Scientist: The site on this SCP2 domain-containing protein from a Candidatus Lokiarchaeota archaeon mixes acidic side chains with hydrophobic patches. How does an antibody cover the greasy parts without leaving nearby charges unpaired?

The target is MVDMKLASEVKGLRDKGFGDDPKLVLKIFELMKQASAEIDDLQEELEDIDEFVGQMVVEDKDFKWWVKIGDGTFDYGEGESSDPSFTMSGNWETMGGLMSGEMIN

The starting antibody Fv is VH: EVQLQQSGPELVKPGASVKVSCKASGYTSTFYVMYWVKQNHGESLEWIAYIIHGFGLPFYNQKFQGKATVTLDKSSSTAFMHLNSLTSEDSAVYYCARKHRGLFFWGQGTLVTVSA VL: QAVVTQESALTTSPGETVTLTCRSSTGAVTEKHKANWVQEKPDHLFSGLIGVTSNRVPGVPARFSGSLTGDKAVLTITGAQTEDEAIYFCALSYSIDRVFGGGTKLTVL

Co-folded model of the target and the binder:
């Protein structure tokens, strides 16, 4: 079930950015997880993606999160994954920019 | 049936940046996956990145991290790839390709030439 | 890191059956690799042929087929035509990565 209060909050975060709090990125991933369980078009696209686990590292904020995408699923968590397929690292300016760059209809 | 129209050829100098566009037509979808591919001098193909629209998440081939940035303008159904700090090694034909049910539908390619 | 290997060149004649192969340095090619075949014609014209090992892209002639044979992905052209003269790339999926082979130049004489 997609939380509409979360959806509104995520829209605000994408419009205004995340400031100095990288943990706010997790709200985007929570919304995506909820959407992946409910939206048929998204499930179809996720089935087309080979499953992988991405480790994300924000070097200047001591913040990490992981994402698991594919085989019709989407999952995420804070911290380290035990067996990531790849690691993407960068400073917060770069990593935060990646999370806020797209329009969502 | 999805059709992809890419921007025209670019002739640029070393150190410059370029923005390649890829406009999708034929379908509107809330979520889709777009790939970007480099063809070096007609010999080899390398994937550059893909982006899962709707999630706002690009994923990059490690070789192209820092070189390429992919974005989308959903209002115009146009995907973009920005290449920065160009060198002669970046001279290539660049393609966008939409994935649908495991099948790829290719754009016509954009020739980028980096010449001193 | 994985390397995908194809024949560099093959020659056939109109009406003949020709088989192009695609090998992985990591071992046998399986359905998990979701083999993809792409045709390049002159002036960098790319057209998808086959995805997910064997699924033909709509509009691709039935003479093109994909399969797994032995440890390899295979593209078969049954009854080659002169217009099939092209470069054929395979690509294999390894989690987030998609790795292309070097391409096979098919000549139809």
């Amino acid at each position: 079930m997609v939380d509409m209060k979360l959806a509104s909050e995520v829209k605000g975060l994408r419009d205004k950015g995340f400031g100095d709090d990288p943990k706010l990125v997790l709200k985007i991933f929570e919304l995506m997880k909820q959407a992946s369980a409910e939206i048929d078009d998204l499930q179809e696209e996720l089935e087309d993606i080979d499953e992988f686990v991405g480790q994300m590292v924000v070097e200047d904020k001591d913040f990490k999160w992981w994402v698991k995408i594919g085989d019709g699923t989407f999952d995420y968590g804070e911290g380290e994954s035990s067996d990531p397929s790849f690691t993407m690292s960068g400073n917060w300016e770069t990593m935060g920019g990646l999370m806020s760059g797209e329009m969502i209809n | 049936e999805v059709q992809l129209q890419q921007s025209g050829p670019e002739l640029v100098k070393p150190g410059a940046s370029v923005k390649v566009s890829c406009k999708a037509s034929g379908y509107t979808s809330t979520f889709y996956v777009m790939y970007w591919v480099k063809q070096n001098h007609g010999e080899s193909l390398e994937w550059i990145a893909y982006i899962i629209h709707g999630f706002g998440l690009p994923f990059y081939n490690q070789k192209f991290q820092g070189k390429a940035t992919v974005t989308l303008d959903k209002s115009s159904s146009t995907a973009f790839m920005h290449l920065n700090s160009l060198t002669s090694e970046d001279s290539a034909v660049y393609y966008c390709a939409r994935k649908h049910r495991g099948l790829f539908f290719w754009g016509q390619g954009t020739l980028v030439t980096v010449s001193a | 890191q994985a390397v995908v290997t194809q024949e560099s060149a093959l020659t056939t004649s109109p009406g003949e059956t020709v088989t192009l192969t695609c090998r992985s340095s990591t071992g046998a090619v399986t359905e998990k690799h979701k083999a993809n075949w792409v045709q390049e014609k002159p002036d960098h014209l790319f057209s998808g042929l086959i995805g997910v090992t064997s699924n033909r892209v709509p509009g691709v002639p039935a003479r093109f087929s994909g399969s797994l044979t032995g440890d390899k992905a295979v593209l078969t052209i049954t009854g080659a035509q002169t217009e099939d003269e092209a470069i054929y790339f395979c690509a294999l999926s390894y989690s987030i990565d998609r790795v292309f082979g070097g391409g096979t130049k098919l000549t139809v004489l």

Colleague: Each loop has to suit the patch it faces. All structures and binding changes here are computed predictions, not measurements. Numbering runs sequentially along each chain, without an antibody numbering scheme.

Scientist: Take heavy-chain F31Y with F55Y. F31, in CDR-H1, rests against target I39 and L42, and F55, in CDR-H2, against M32 and L42.

Colleague: The pair is predicted to strengthen binding and becomes the best design so far. Y31 meets target D41, L42 and E45. Y55 keeps the old contacts, adds F74 and I104, and hydrogen-bonds to the M32 backbone. Tyrosine plausibly suits this border between greasy and polar surface, though neither edit can be credited alone.

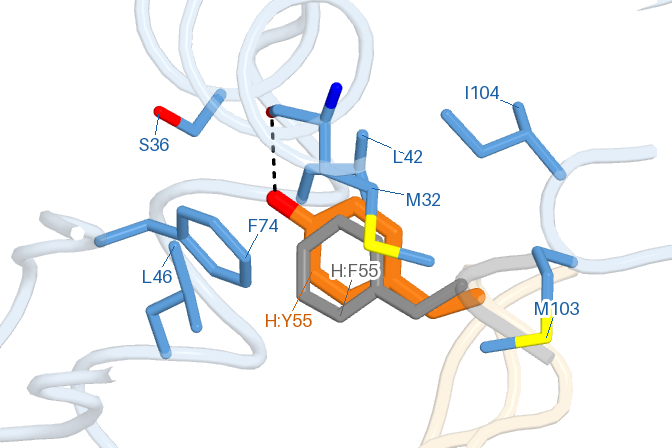
Heavy-chain F55Y near target M32, L42 and F74, with the old side chain gray, the new one orange and target residues blue. The close-ups each come from a single predicted structure, whose polar contacts are dashed; the description keeps to bonds found in a majority of the models.

Scientist: From there, what about heavy-chain G54A with Y55F? G54's backbone hydrogen-bonds to target E45, and Y55 has that bond to M32.

Colleague: Computed binding hardly changes, so neither edit is kept. A54 only grazes target L42, while F55 still covers M32, L42 and F74. Both hydrogen bonds disappear, which suggests neither is indispensable.

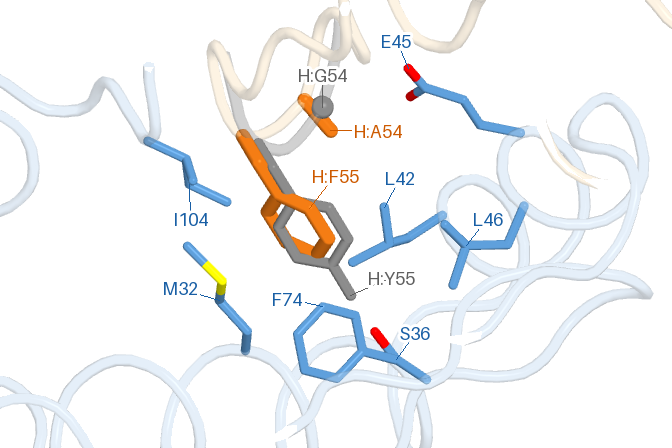
Heavy-chain G54A and Y55F near target M32, L42, E45 and F74.

Scientist: And heavy-chain G54V with Y55F, replacing those same partners of target E45 and M32?

Colleague: That is expected to hurt, and is dropped. V54 presses against target L42, and heavy-chain Y31, V33 and I52 lose their packing with E45. Only valine versus alanine separates this from the previous variant, so branched bulk at 54 probably crowds the site.

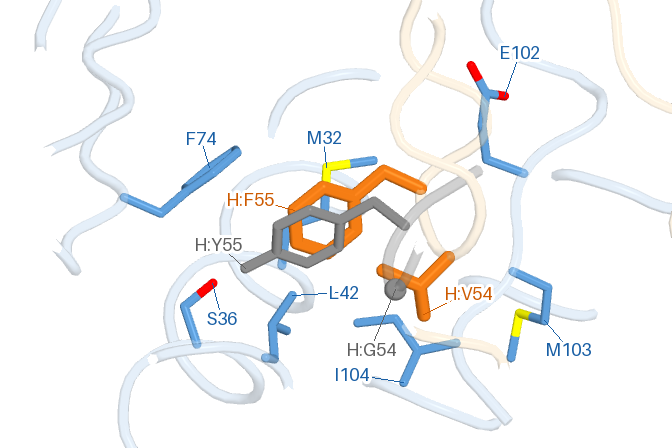
Heavy-chain G54V and Y55F near target M32, L42 and F74.

Scientist: What about heavy-chain Y50R with G54K? Y50, in CDR-H2, brushes target I49 and F52, and G54 has its backbone bond to E45.

Colleague: Computed binding falls sharply, and the variant, with no reliable placement on the target, is discarded. Positive charge might seem to suit an acidic site, but arginine would face hydrophobic residues and lysine may be too long for position 54.

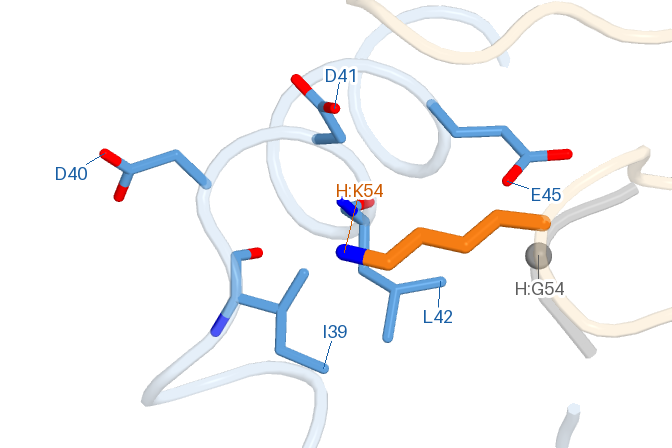
Heavy-chain G54K laid onto the earlier design's pose, near target D41, L42 and E45.

Scientist: Consider heavy-chain Y31F with Y32F. Y31 lies against target D41, L42 and E45, while Y32 just reaches E45.

Colleague: This is predicted to weaken binding, so both tyrosines stay. F31 keeps the same partners and F32 makes a backbone bond to target E45, but heavy-chain V33 and H53 lose their hold on that glutamate. The hydroxyls may help indirectly, by positioning the loop.

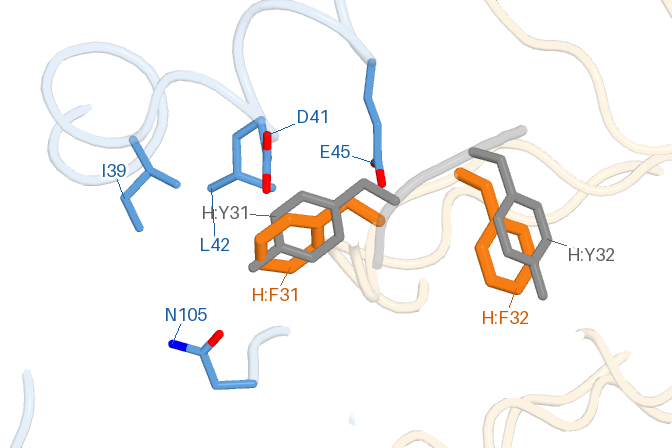
Heavy-chain Y31F and Y32F near target D41, L42 and E45.

Scientist: How about heavy-chain I52N with F59S, both in CDR-H2? I52 touches target E45, I49 and I69, and F59 touches F52, I69 and F86.

Colleague: Predicted binding is much weaker, and the pair is set aside. No trustworthy bound arrangement emerges. Small polar side chains presumably cannot replace the cover these residues give the hydrophobic patch.

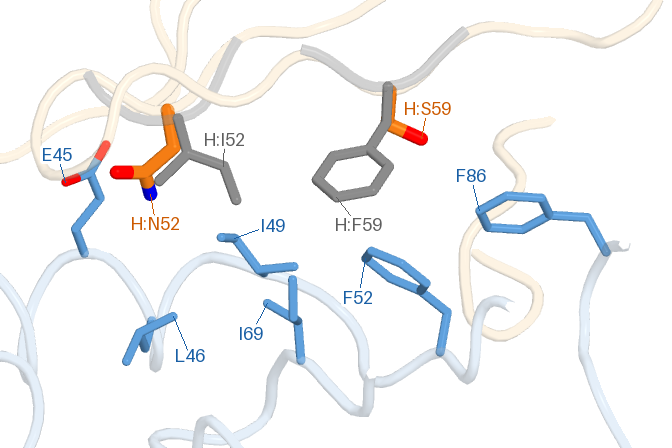
Heavy-chain I52N and F59S laid onto the earlier design's pose, near target I49, F52, I69 and F86.

Scientist: Suppose we combine heavy-chain R101P and light-chain S93G. R101, in CDR-H3, forms a salt bridge with target E44 and a backbone bond to D48. S93, in CDR-L3, hydrogen-bonds to D50.

Colleague: That is expected to hurt badly and is not kept. The antibody shifts, P101 merely leans on target E44, and G93 scarcely reaches D50. Proline lacks both the charge and the backbone NH, and glycine lacks the hydroxyl, so the acidic stretch probably loses too many partners.

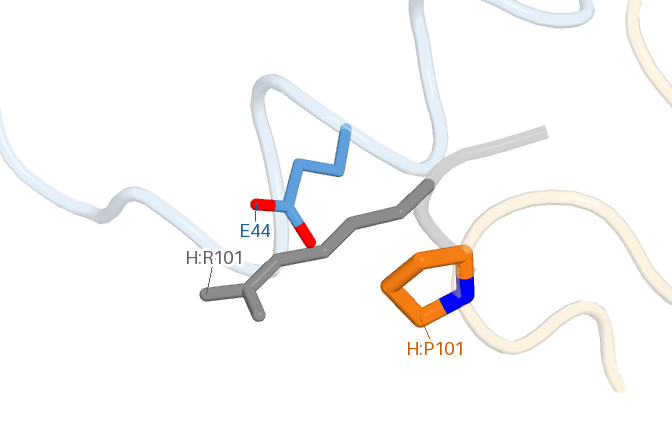
Heavy-chain R101P beside target E44, with the old binder laid onto the new pose.

Scientist: What of heavy-chain Y50D with G102S? Y50 skims target I49 and F52, and G102, in CDR-H3, bonds to D48 through its backbone.

Colleague: Computed binding goes far down, so we leave both out. The complex is too uncertain to read contacts from. Aspartate beside hydrophobic residues on an acidic surface is a plausible cause, but serine's share is unknown.

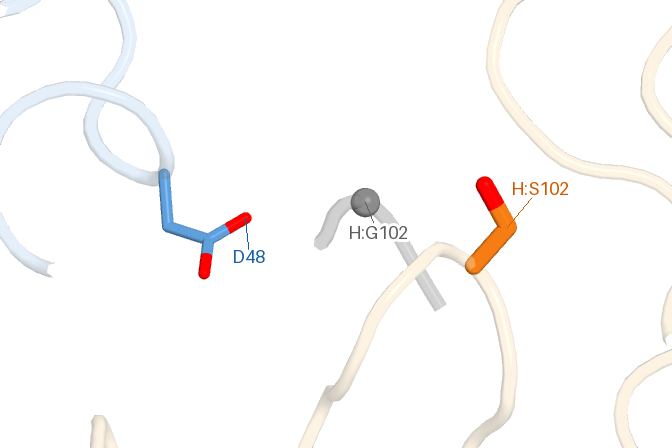
Heavy-chain G102S laid onto the earlier design's pose, beside target D48.

Scientist: Take heavy-chain V33I with light-chain I96R. V33, in CDR-H1, contacts target E45 and I49, and I96, in CDR-L3, sits against F52 and F86.

Colleague: A large loss of binding is predicted, with no dependable docking, and the variant is dropped. Arginine would put a charge where isoleucine covers aromatic rings, though the extra bulk at heavy-chain 33 could also matter.

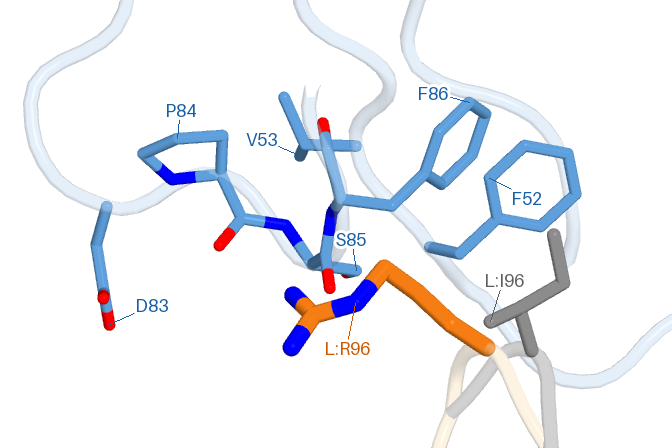
Light-chain I96R laid onto the earlier design's pose, near target F52, S85 and F86.

Scientist: And heavy-chain H100F with R101Y? H100, in CDR-H3, lightly touches target E44 and D48, the same residues R101 bonds to.

Colleague: Computed binding goes down, and the best design so far stands. The antibody moves, with F100 grazing target E45 and Y101 resting on E44. Swapping polar residues for these rings likely leaves the acids less well paired.

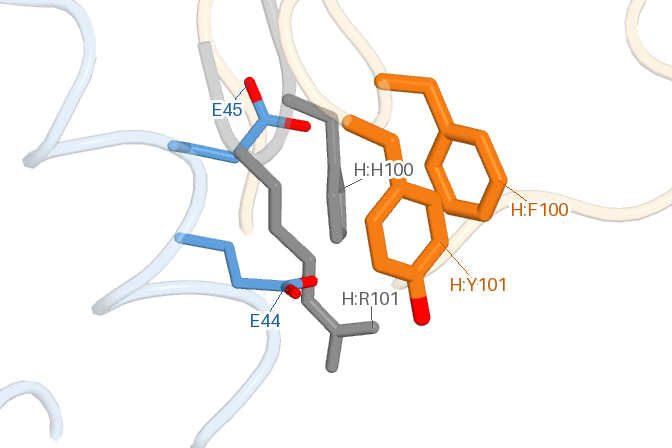
Heavy-chain H100F and R101Y near target E44 and E45, with the old binder laid onto the new pose.

Scientist: What about heavy-chain G54S with light-chain S95K? G54 has its backbone bond to target E45. S95, in CDR-L3, hydrogen-bonds to target S85 and the E51 backbone.

Colleague: These are expected to help, and give the best design so far. S54 keeps the backbone bond and adds a side-chain bond to target E45. K95 trades serine's bonds for packing against F52. Serine seems small enough to fit while pairing with the acid, and lysine's long stem can cover a ring. Either edit could account for the gain.

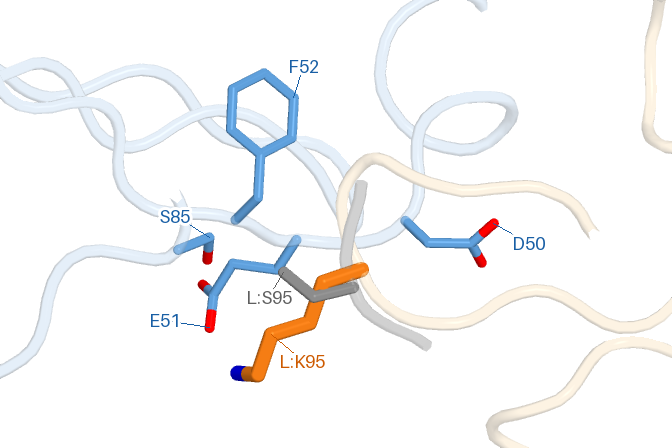
Light-chain S95K near target D50, E51, F52 and S85.

Scientist: On that design, try heavy-chain Y50A with F59L. Y50 now lies against target I49, and F59 against F52, I69 and F86.

Colleague: Binding is predicted to weaken, so the rings stay. A50 hardly reaches target I49, and L59 touches I49 and F52 but misses I69 and F86. Shrinking both residues together probably leaves the patch underfilled.

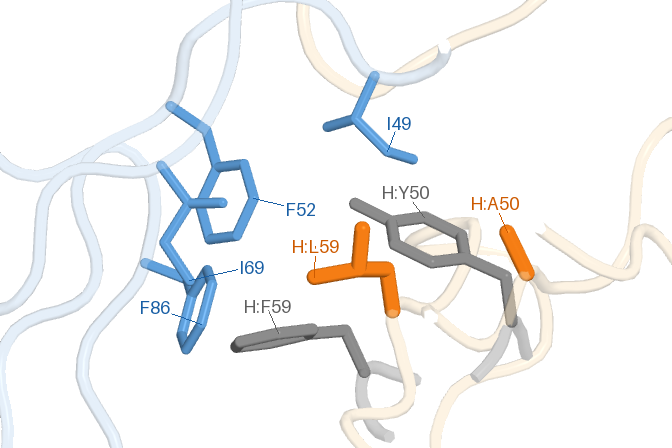
Heavy-chain Y50A and F59L near target I49, F52, I69 and F86.

Scientist: How about heavy-chain G56D with H100W? G56, in CDR-H2, skirts target E102 and M103, and H100 skirts E44 and D48.

Colleague: Predicted binding is essentially level, and the pair is not adopted. D56 only brushes target E102 and N105, and W100 only brushes D48. Heavy-chain R101 loses its salt bridge to E44, apparently at little net cost.

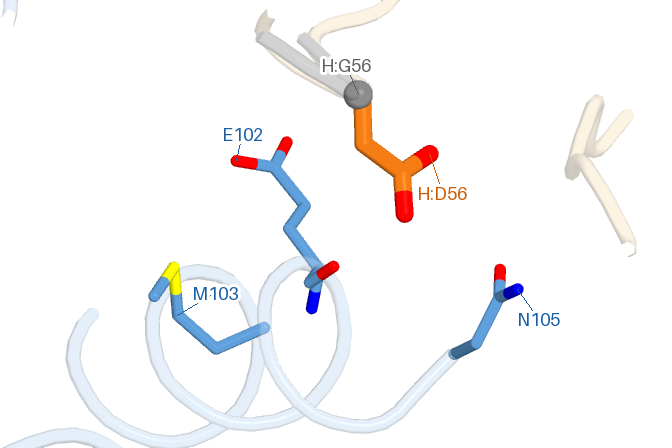
Heavy-chain G56D near target E102, M103 and N105.

Scientist: Consider heavy-chain Y32E with S54N. Y32 makes glancing contact with target E45, which S54 holds through backbone and side chain.

Colleague: Computed binding drops steeply, and both are rejected. The antibody shifts, E32 finds no stable partner, and N54 lies against target L42 without the bonds to E45. Glutamate may be repelled by the acidic helix, and asparagine, like valine, may be too bulky at 54.

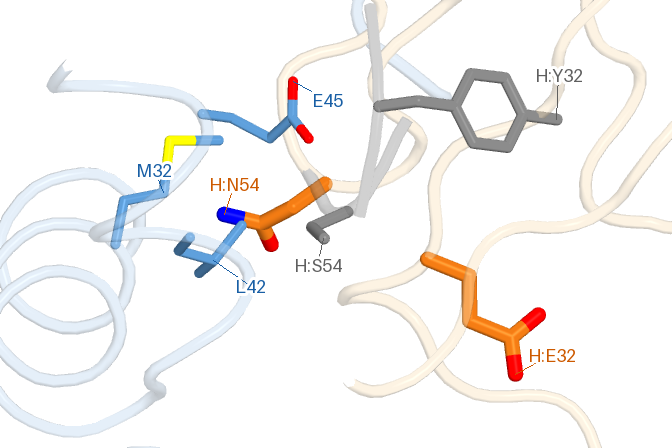
Heavy-chain Y32E and S54N near target M32, L42 and E45.

Scientist: What about heavy-chain F59V with H100R? F59 spans target F52, I69 and F86, while H100 sits loosely by E44 and D48.

Colleague: No real change in binding is predicted, so the best design so far is unchanged. V59 retains only target F52, while R100 forms salt bridges with D41 and E44. Better charge pairing may offset lost packing.

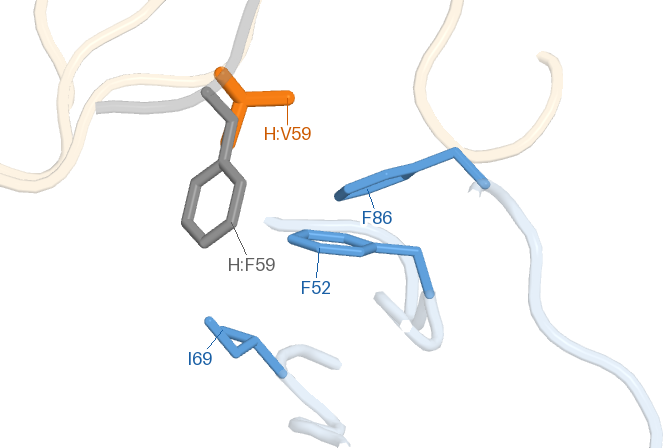
Heavy-chain F59V near target F52, I69 and F86.

Scientist: And heavy-chain H100W with G102N? H100 has those light contacts with target E44 and D48, and G102 its backbone bond to D48.

Colleague: Computed binding goes up, and both edits are kept. W100 lies along target D41, E44 and E45 and hydrogen-bonds to the D41 backbone. N102 has no lasting target contact, but D48 gains a hydrogen bond from heavy-chain Y35 and a salt bridge from K99, while R101 loses its bridge to E44. Tryptophan gave no net gain alongside G56D, so asparagine may reshape the loop to seat it, or D56 may have masked its benefit.

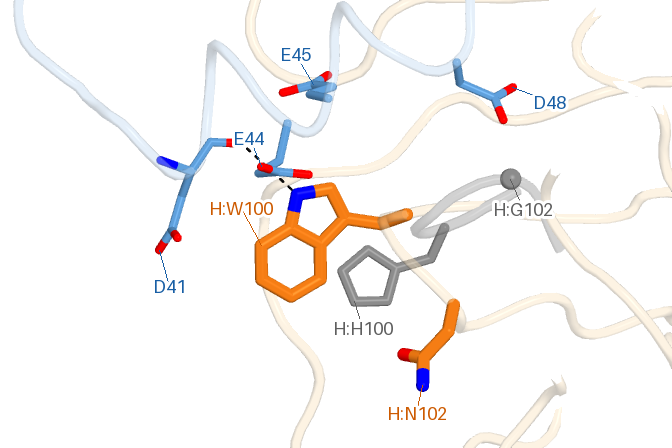
Heavy-chain H100W and G102N near target D41, E44, E45 and D48.

Scientist: Which design is best overall?

Colleague: That last one, which is predicted to bind far more strongly than the start, with a confidently modelled interface. It carries heavy-chain F31Y, G54S, F55Y, H100W and G102N, plus light-chain S95K.

Its sequence is VH: EVQLQQSGPELVKPGASVKVSCKASGYTSTYYVMYWVKQNHGESLEWIAYIIHSYGLPFYNQKFQGKATVTLDKSSSTAFMHLNSLTSEDSAVYYCARKWRNLFFWGQGTLVTVSA VL: QAVVTQESALTTSPGETVTLTCRSSTGAVTEKHKANWVQEKPDHLFSGLIGVTSNRVPGVPARFSGSLTGDKAVLTITGAQTEDEAIYFCALSYKIDRVFGGGTKLTVL

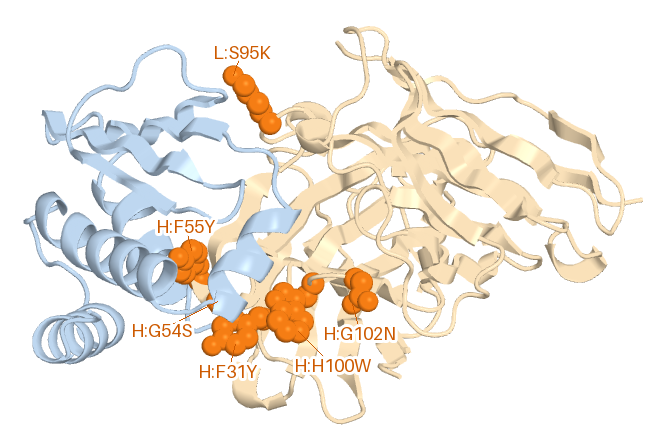
The whole final complex, with the target pale blue, the binder pale orange and side chains that differ from the start as orange spheres.

Scientist: So what does this target want from a binder?

Colleague: The predictions favor hydrophobic cover over target I49, F52, I69 and F86, from heavy-chain Y50, I52 and F59 and light-chain I96, with light-chain K95 alongside. Around target M32 and the D41 to E45 stretch, they favor aromatics at heavy-chain 31, 55 and 100, with tryptophan at 100 accompanied by N102. Heavy-chain 54 should stay small, with serine able to bond to target E45. The acids E47, D48, D50 and D71 suit hydrogen-bond donors and positive charges, supplied by heavy-chain Y35 and K99 and light-chain K32, K34 and R98.

Since edits came in pairs, most individual blame is inferred. Still, the predictions argue against charged or small polar residues in the middle of the hydrophobic patch, bulk at heavy-chain 54, an acid at heavy-chain 32, and removing polar partners from the acidic stretch without replacing them.